Interviewer: The target is a MarR family transcriptional regulator from Gammaproteobacteria: MDNRLFFLINMVQRRMFNYADKACEEQLNASVSQMSALLYIAQHPGCFQKEIAAALALNKPAVTGLLGRMESNGLIQRTPSTEDARAMCLYPTESGNAKVEAIKPMITDLNLLIAEGFSDAEIKVVLRFLNTMMQRF

The starting minibinder is: SKSLSESLKESLQEMLHFYFFMMAMAIDEARRNGASDEEIEEIRKTFEKTLKKFRKKIKKLLEKSQ

This is the structural model for those sequences.
């Protein structure tokens, strides 16, 4: 067995992250982190900033900076909470919802790129391998 | 300068955010292929198991670096 399997899987993951992050910046004017937070907010309208911090494992300065950039990009709007004086209720904007919809063709393009040059049978083997790894670890 | 512990924390956070993004992509692909709400929830639960492990590990590092 090629001893590089573990190394290559980890290196590919980092390359795919960098590719996805660049694609999000170029096509959506948003980072992968911003899109992740936006997806959470779109699924949980009115959620608190502390929920984003917990979901994305960010400390207070980091989540504050992330949400500030998202608001500046017109992706979310914030309303003070009466329940927690330090909490902001978060909602997607119309522009934010449009970016959530734009993810669909980006996912399609990424999957097409990953599978390019391989037969359906070869991809089925890769999927079985990856799904097995998901259970084994 | 940035410590090794802070570099590890940031790397784990990037992996968490990318993994969360990947879950959303897997769910969207499943929906486009006609998956039921129950099948979608199964995918979500599978990813959430790993996401919870990442959150716990990163939370410990955040508490150490405070």
């Amino acid at each position: 067995m090629d001893n590089r399997l573990f190394f290559l899987i980890n290196m590919v993951q980092r390359r795919m992250f960098n590719y996805a992050d660049k694609a999000c910046e170029e096509q959506l004017n948003a980072s992968v982190s911003q899109m992740s937070a936006l997806l959470y907010i779109a699924q949980h309208p009115g959620c608190f900033q502390k929920e984003i911090a917990a979901a994305l494992a960010l400390n207070k300065p980091a989540v504050t900076g992330l949400l500030g950039r998202m608001e500046s990009n017109g992706l979310i709007q914030r309303t003070p909470s009466t329940e927690d004086a330090r909490a902001m209720c978060l909602y997607p904007t119309e522009s934010g919802n449009a970016k959530v919809e734009a993810i669909k063709p980006m996912i399609t393009d990424l999957n097409l790129l990953i599978a390019e040059g391989f037969s359906d049978a070869e991809i089925k083997v890769v999927l079985r391998f990856l799904n097995t790894m998901m259970q084994r670890f | 300068s940035k410590s090794l512990s802070e570099s590890l924390k940031e790397s784990l956070q990037e992996m968490l955010h990318f993994y969360f993004f990947m879950m959303a992509m897997a769910i969207d692909e499943a929906r486009r292929n006609g998956a039921s709400d129950e099948e979608i929830e199964e995918i979500r639960k599978t990813f959430e198991k790993t996401l919870k492990k990442f959150r716990k590990k990163i939370k410990k590092l955040l508490e150490k670096s405070q």

Designer: Every complex here is a computer model, and every binding outcome is predicted from it, not measured.

Interviewer: Take I58F, in the binder's second helix, where Ile58 rests against target Ala57. True or false: predicted binding falls below the starting design's.

Designer: True. The model cannot place the mutant reliably, so the cause is uncertain, but a rigid ring may be too bulky beside that loop. The starting sequence remains the working design.

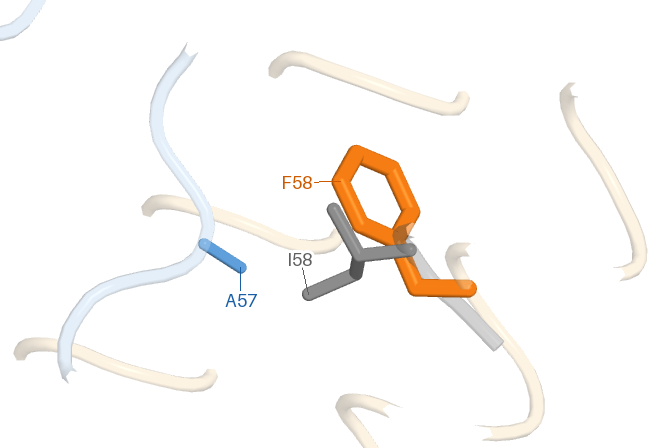
I58F overlaid on the earlier pose near target Ala57, with the old side chain gray, the new one orange and target residues blue. Throughout, dashed lines are the polar contacts of just the one model drawn; the text follows the consensus of the predictions, so the two can differ.

Interviewer: In the first helix, Phe18 touches target Met16 and Phe17, Phe20 touches target Ser36 and Tyr40, and Arg32 hydrogen-bonds to target Thr108. What's the verdict on F18W/F20I/R32D?

Designer: Favorable: stronger predicted binding, so this becomes the working design. Trp18 meets target Phe17 and Ala20, Ile20 meets Ser36 and Leu56, and Asp32 grazes Lys104. An acid may suit that lysine better than arginine does, though no mutation is isolated.

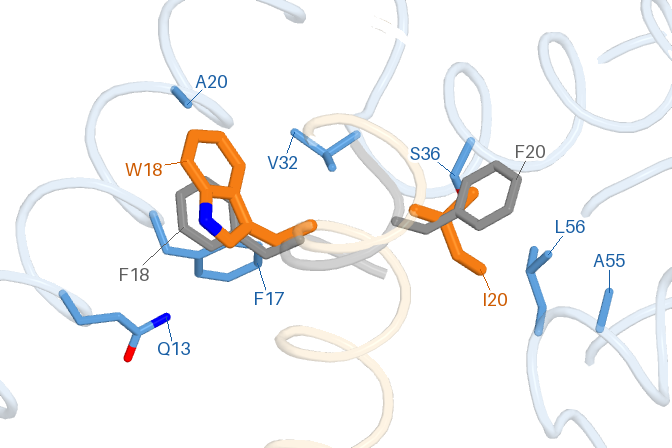
F18W and F20I with target Phe17, Ala20, Ser36 and Leu56.

Interviewer: Asp28 brushes target Lys104, while Arg55 lies against target Ala55 and hydrogen-bonds to its backbone. Would you expect D28P/R55Q to loosen the hold?

Designer: Yes, it loosens in the model. Gln55 keeps both interactions, but Pro28 has no lasting contact. Proline lacks a backbone NH and may disturb the helix.

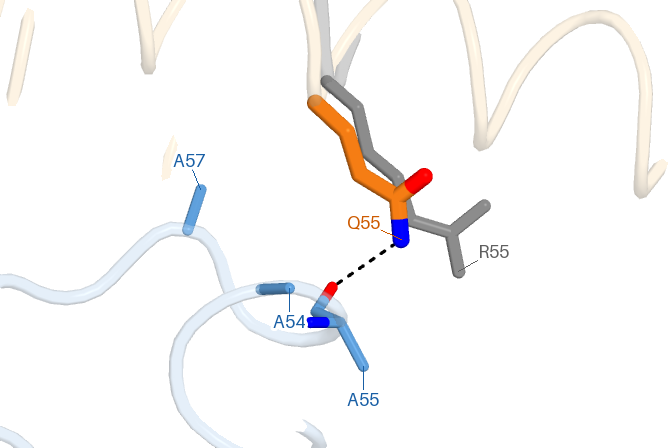
R55Q with target Ala54, Ala55 and Ala57.

Interviewer: Met25 touches target Leu39, Ile103 and Ile107. Is M25V expected to increase affinity?

Designer: Yes, an increase is expected, and it carries forward. Valine touches only Ile107, so the contacts alone don't explain it. Perhaps a compact, less flexible side chain fits this hydrophobic patch more easily.

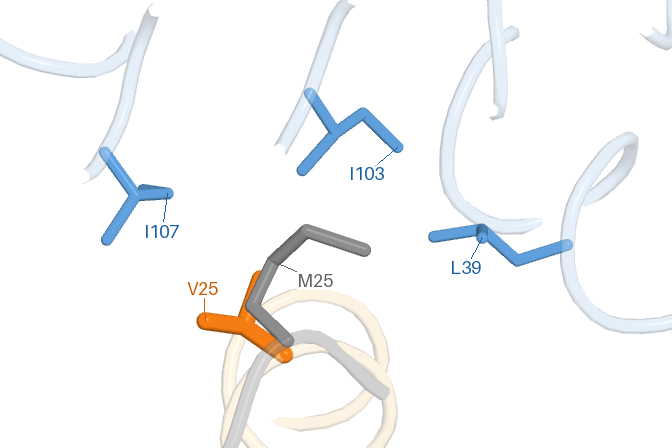
M25V with target Leu39, Ile103 and Ile107.

Interviewer: Binder Gln13 hydrogen-bonds to the backbone of target Ala57, Glu14 touches target Phe17, and Leu16 covers target Leu56 and Ala57. True or false: with Q13E/E14D/L16A, predicted binding trails the working design.

Designer: True, by far, and the binder shifts. Asp14 gains a hydrogen bond to target Gln13 and a salt bridge to target Arg14, but Glu13 loses its backbone bond and Ala16 reaches only Leu56. Binder Asp32 also loses a salt bridge to target Lys104. The weakened grip around Ala57 probably outweighs the gains.

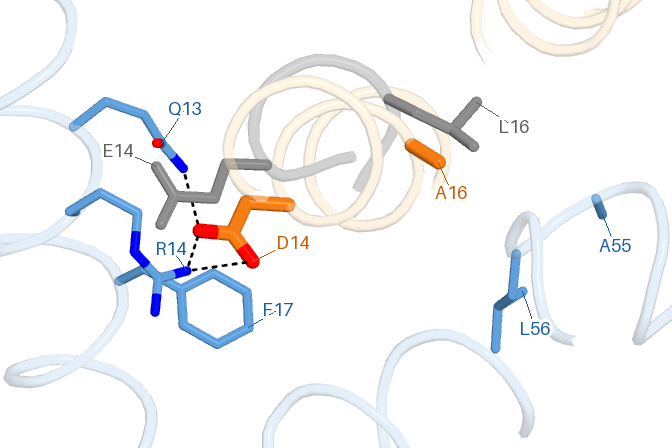
E14D and L16A with target Gln13, Arg14, Phe17 and Leu56, the old binder overlaid on the new pose.

Interviewer: Glu14 touches target Phe17. His17 nestles among target Val32, Ser33, Leu56 and Leu58, hydrogen-bonding to Ser33 and the Leu56 backbone. Your verdict on E14I/H17N?

Designer: Unfavorable: weaker predicted binding. Ile14 still touches Phe17. Asn17 keeps the Ser33 bond but leaves both leucines, and the binder's Gln13 and Leu16 lose target Ala57. Asparagine may be too short to span the site.

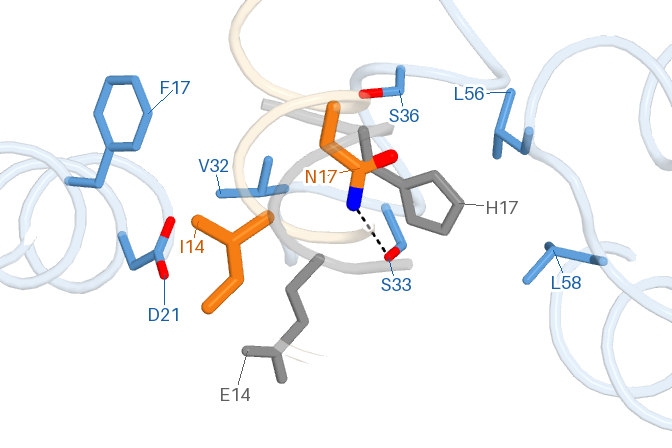
H17N and E14I with target Phe17, Ser33, Leu56 and Leu58.

Interviewer: H17Q/I20V/A24S changes that histidine, along with Ile20, against target Ser36 and Leu56, and Ala24, against target Leu39. Should the hold loosen?

Designer: Yes, the predicted hold loosens greatly, and no trustworthy pose emerges. Losing the ring, trimming isoleucine and placing a hydroxyl beside leucine could each contribute.

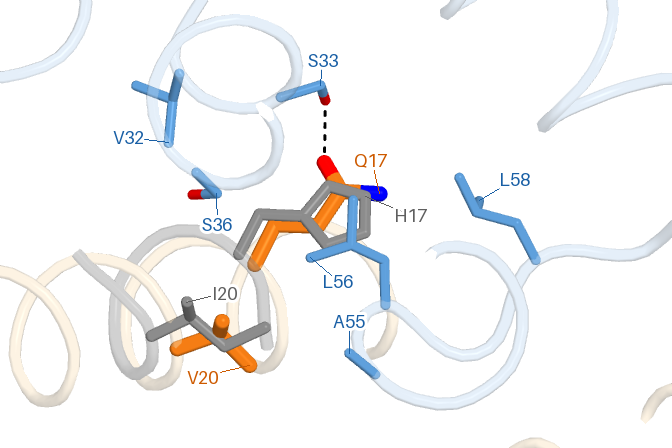
H17Q and I20V with target Ser33, Ser36, Leu56 and Leu58.

Interviewer: Trp18 touches target Phe17 and Ala20, and Asp28 skims target Lys104. Is W18F/D28L expected to raise affinity?

Designer: Yes, and both enter the working design. The restored Phe18 keeps the same partners, while Leu28 settles against target Val100 and Lys104. Lysine's long hydrocarbon stem may welcome leucine, although either mutation could be responsible.

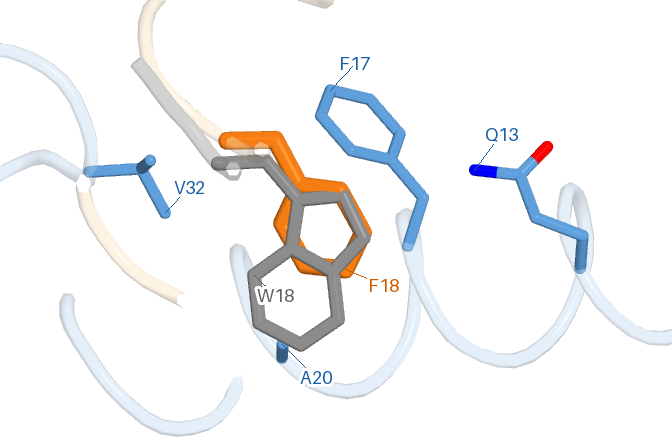
W18F with target Phe17 and Ala20.

Interviewer: His17 still bridges target Ser33, Leu56 and Leu58, and Glu29 grazes target Ile107 and Asn111. True or false: H17V/E29Y lowers predicted binding.

Designer: True, sharply. Val17 touches target Val32 and Ser33 but misses the leucines, and its side chain cannot hydrogen-bond. Tyr29 only brushes target Thr108. Losing histidine's combination of ring and polar atoms is the likelier cause.

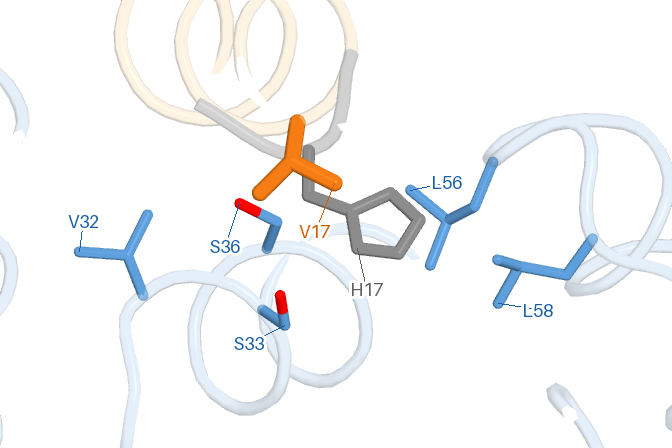
H17V with target Val32, Ser33, Leu56 and Leu58.

Interviewer: Glu14 now just skims target Phe17, Phe21 sits among target Cys24, Met35, Leu39 and Ile103, and Glu29 still grazes Ile107 and Asn111. What's the verdict on E14G/F21M/E29L?

Designer: Favorable: predicted binding strengthens, and all three stay. Met21 keeps those partners and adds target Ser36, and Leu29 leans on target Lys104. Binder Val25 gains target Ile103, though Leu28 loses Val100; Gly14 hardly makes contact. Flexible methionine may mold better to the pocket, but the credit can't be divided.

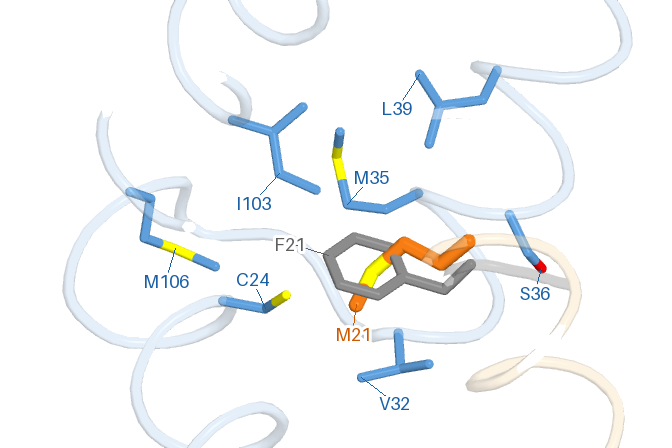
F21M with target Cys24, Met35, Ser36, Leu39 and Ile103.

Interviewer: Gly14 brushes target Phe17, Val25 touches target Ile103 and Ile107, and Leu29 rests on Lys104. Would you expect G14A/V25K/L29Y to loosen the hold?

Designer: Yes, severely, in the prediction. Lys25 abandons the isoleucines for target Lys104, while Ala14 and Tyr29 make only glancing contact. Uncovering a hydrophobic patch and bringing like charges together probably both hurt.

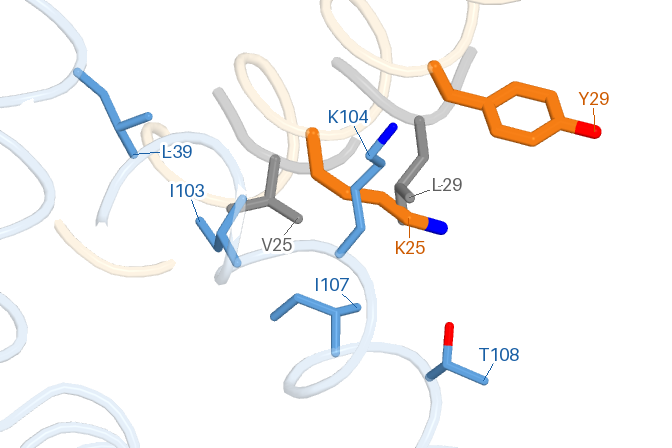
V25K and L29Y with target Ile103, Lys104 and Ile107.

Interviewer: Tyr19 grazes target Gln13, and Leu29 lies along target Lys104. Is higher affinity expected from Y19H/L29R?

Designer: No, a decrease is expected. His19 has no stable contact, and Arg29 trades the lysine for a hydrogen bond to target Thr108. That may not repay the lost packing, especially near another positive charge.

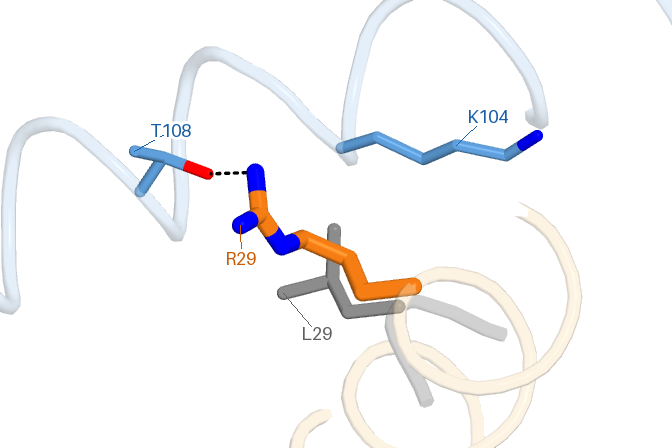
L29R with target Lys104 and Thr108.

Interviewer: Val25 meets target Ile103 and Ile107, and Leu62, in the second helix, meets target Asn59. True or false: V25W/L62F is predicted to bind less well.

Designer: True. Both rings keep those partners, but binder Met21 loses target Met35. Tryptophan may crowd its neighbor, which would fit the earlier gain from shrinking position 25.

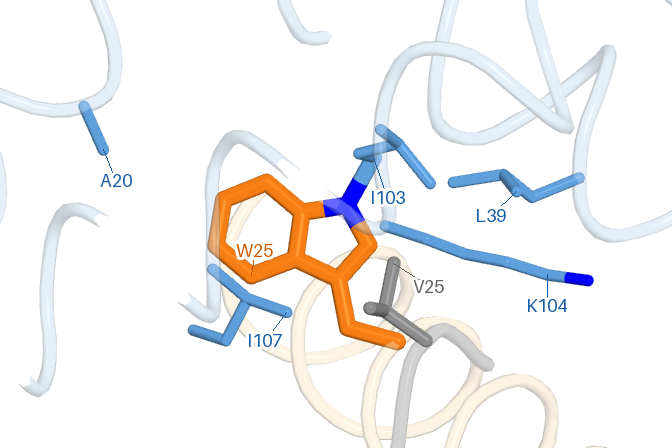
V25W with target Leu39, Ile103 and Ile107.

Interviewer: Phe18 touches target Phe17 and Ala20, Asp32 forms a salt bridge with target Lys104, and Lys49 has no regular partner. Your verdict on F18Y/D32F/K49Y?

Designer: Unfavorable: far weaker predicted binding, with no dependable placement. Phenylalanine cannot make the salt bridge, and Tyr18 might bury a hydroxyl, but both explanations are guesses.

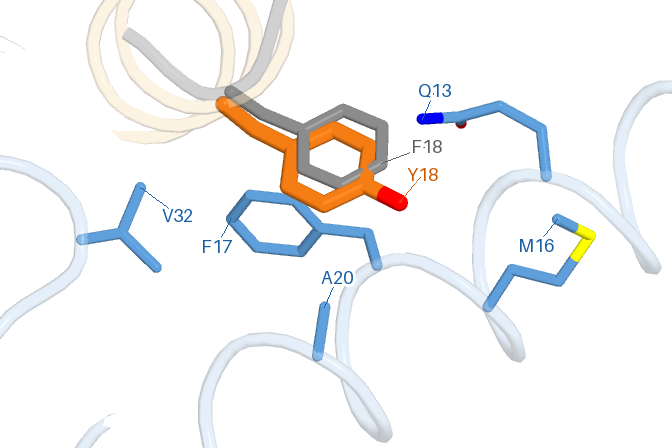
F18Y with target Met16, Phe17 and Ala20.

Interviewer: Met15 touches target Phe17, while Asp37 makes no sustained contact. Should M15Q/D37P loosen the hold?

Designer: No, the predicted hold is about the same, and the working design stands. Gln15 only skims Phe17, suggesting that contact is peripheral. Pro37 stays clear of the target, near the start of the second helix, where proline is often tolerated.

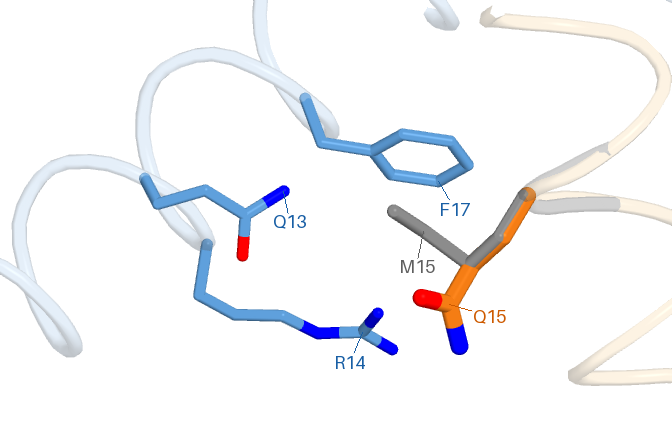
M15Q with target Gln13, Arg14 and Phe17.

Interviewer: Leu29 rests on target Lys104, and Arg55 grips the backbone of target Ala55. Is L29I/R55I expected to increase affinity?

Designer: No, it is expected to fall. Ile29 keeps its contact, but Ile55 merely brushes target Ala54, Ala55 and Ala57, and binder Leu16 loses Ala57. The missing hydrogen bond is a plausible cause.

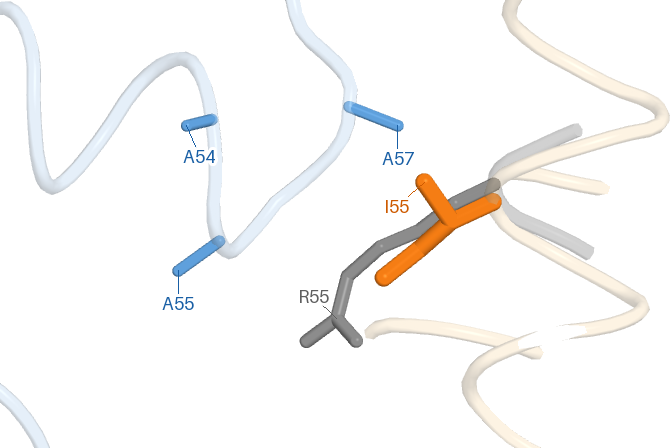
R55I with target Ala54, Ala55 and Ala57.

Interviewer: Lys45, in the second helix, has no consistent target contact. True or false: K45R weakens predicted binding.

Designer: False; it binds about as well and isn't adopted. Arginine keeps the charge and likewise finds no partner.

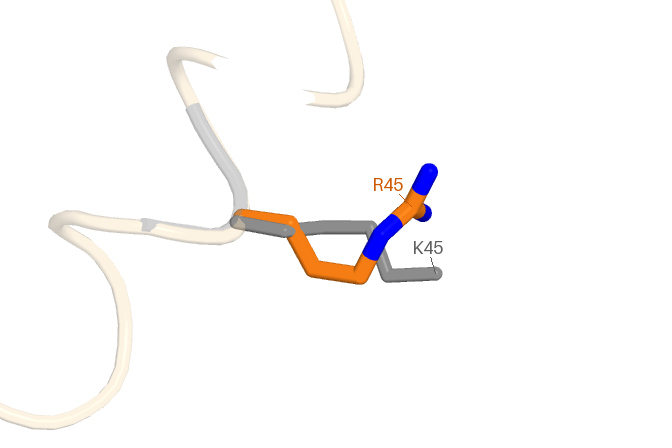
K45R, with no target residue close enough to draw.

Interviewer: Asn33, at the end of the first helix, also lacks a steady partner. What's the verdict on N33R?

Designer: Indifferent: no real predicted change, so Asn33 stays. Arg33 doesn't engage the target either, which probably makes its charge unimportant.

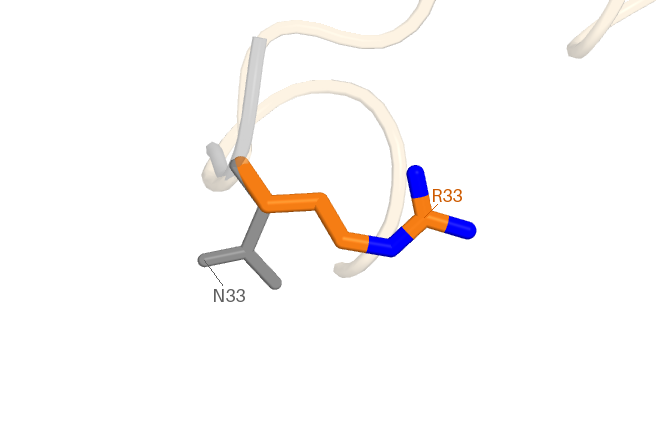
N33R, with no target residue within drawing range.

Interviewer: Binder Gln13 bonds to the backbone of target Ala57, Met15 touches target Phe17, and Leu28 touches target Lys104. Would you expect Q13I/M15Q/L28D to loosen the hold?

Designer: Yes, the modeled hold loosens greatly. Ile13 loses the backbone bond, Gln15 grazes target Gln13, and binder Leu62 leaves target Asn59. Asp28 keeps Lys104 and adds a hydrogen bond to target Gln43. Since M15Q was tolerated earlier, positions 13 and 28 are the main suspects.

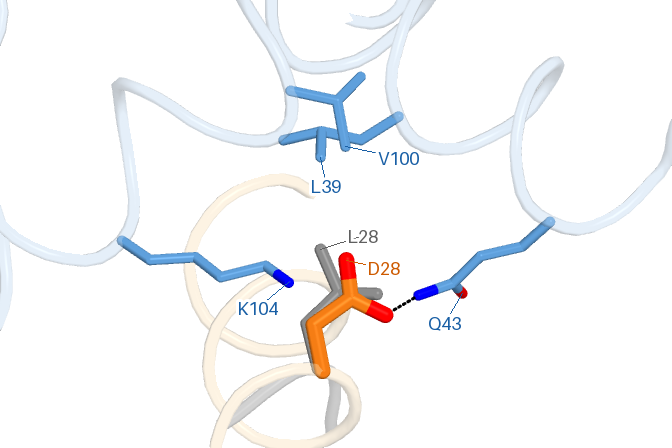
L28D with target Gln43, Val100 and Lys104.

Interviewer: Which design comes out best?

Designer: The working design, carrying E14G/F20I/F21M/M25V/D28L/E29L/R32D. Its modeled interface is confident, and it is predicted to bind far better than the start.

Its sequence is: SKSLSESLKESLQGMLHFYIMMMAVAILLARDNGASDEEIEEIRKTFEKTLKKFRKKIKKLLEKSQ

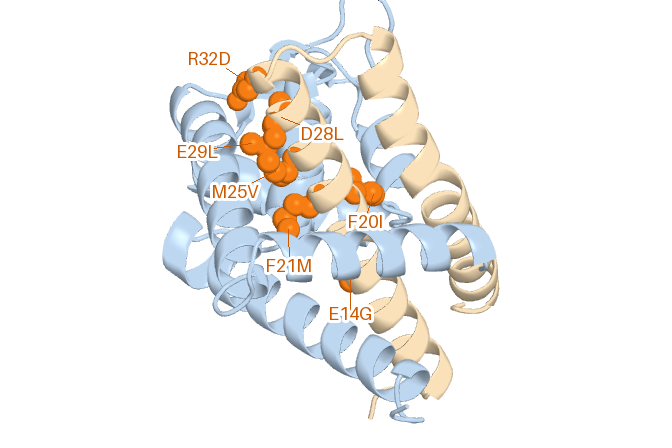
The final complex, with the target pale blue, the binder pale orange and side chains that differ from the start as orange spheres.

Interviewer: What does this target want from a binder?

Designer: The predictions favor a first helix with polar anchors at one end and moderately sized hydrophobic side chains along its middle. Binder His17 bonds to target Ser33 and the Leu56 backbone, and binder Gln13 to the Ala57 backbone; every design replacing either fares worse, though always alongside other mutations. Leu16 and Ile20 cover target Leu56, and Phe18 meets target Phe17.

Farther along, flexible Met21, small Ala24 and compact Val25 fit the patch formed by target Met35, Leu39, Ile103 and Ile107. Leu28 and Leu29 flank target Lys104, while Asp32 pairs with its charge. From the second helix, a hydrogen-bond donor at 55 and aliphatic residues at 58 and 62 hold the stretch from target Ala55 to Asn59.

The models discourage an aromatic ring at binder position 58 and, less certainly, bulk at 25, positive charge at 25 or 29, and proline in mid-helix. New polar contacts don't appear to compensate for losing the established anchors, and the substitutions tried away from the interface alone change little.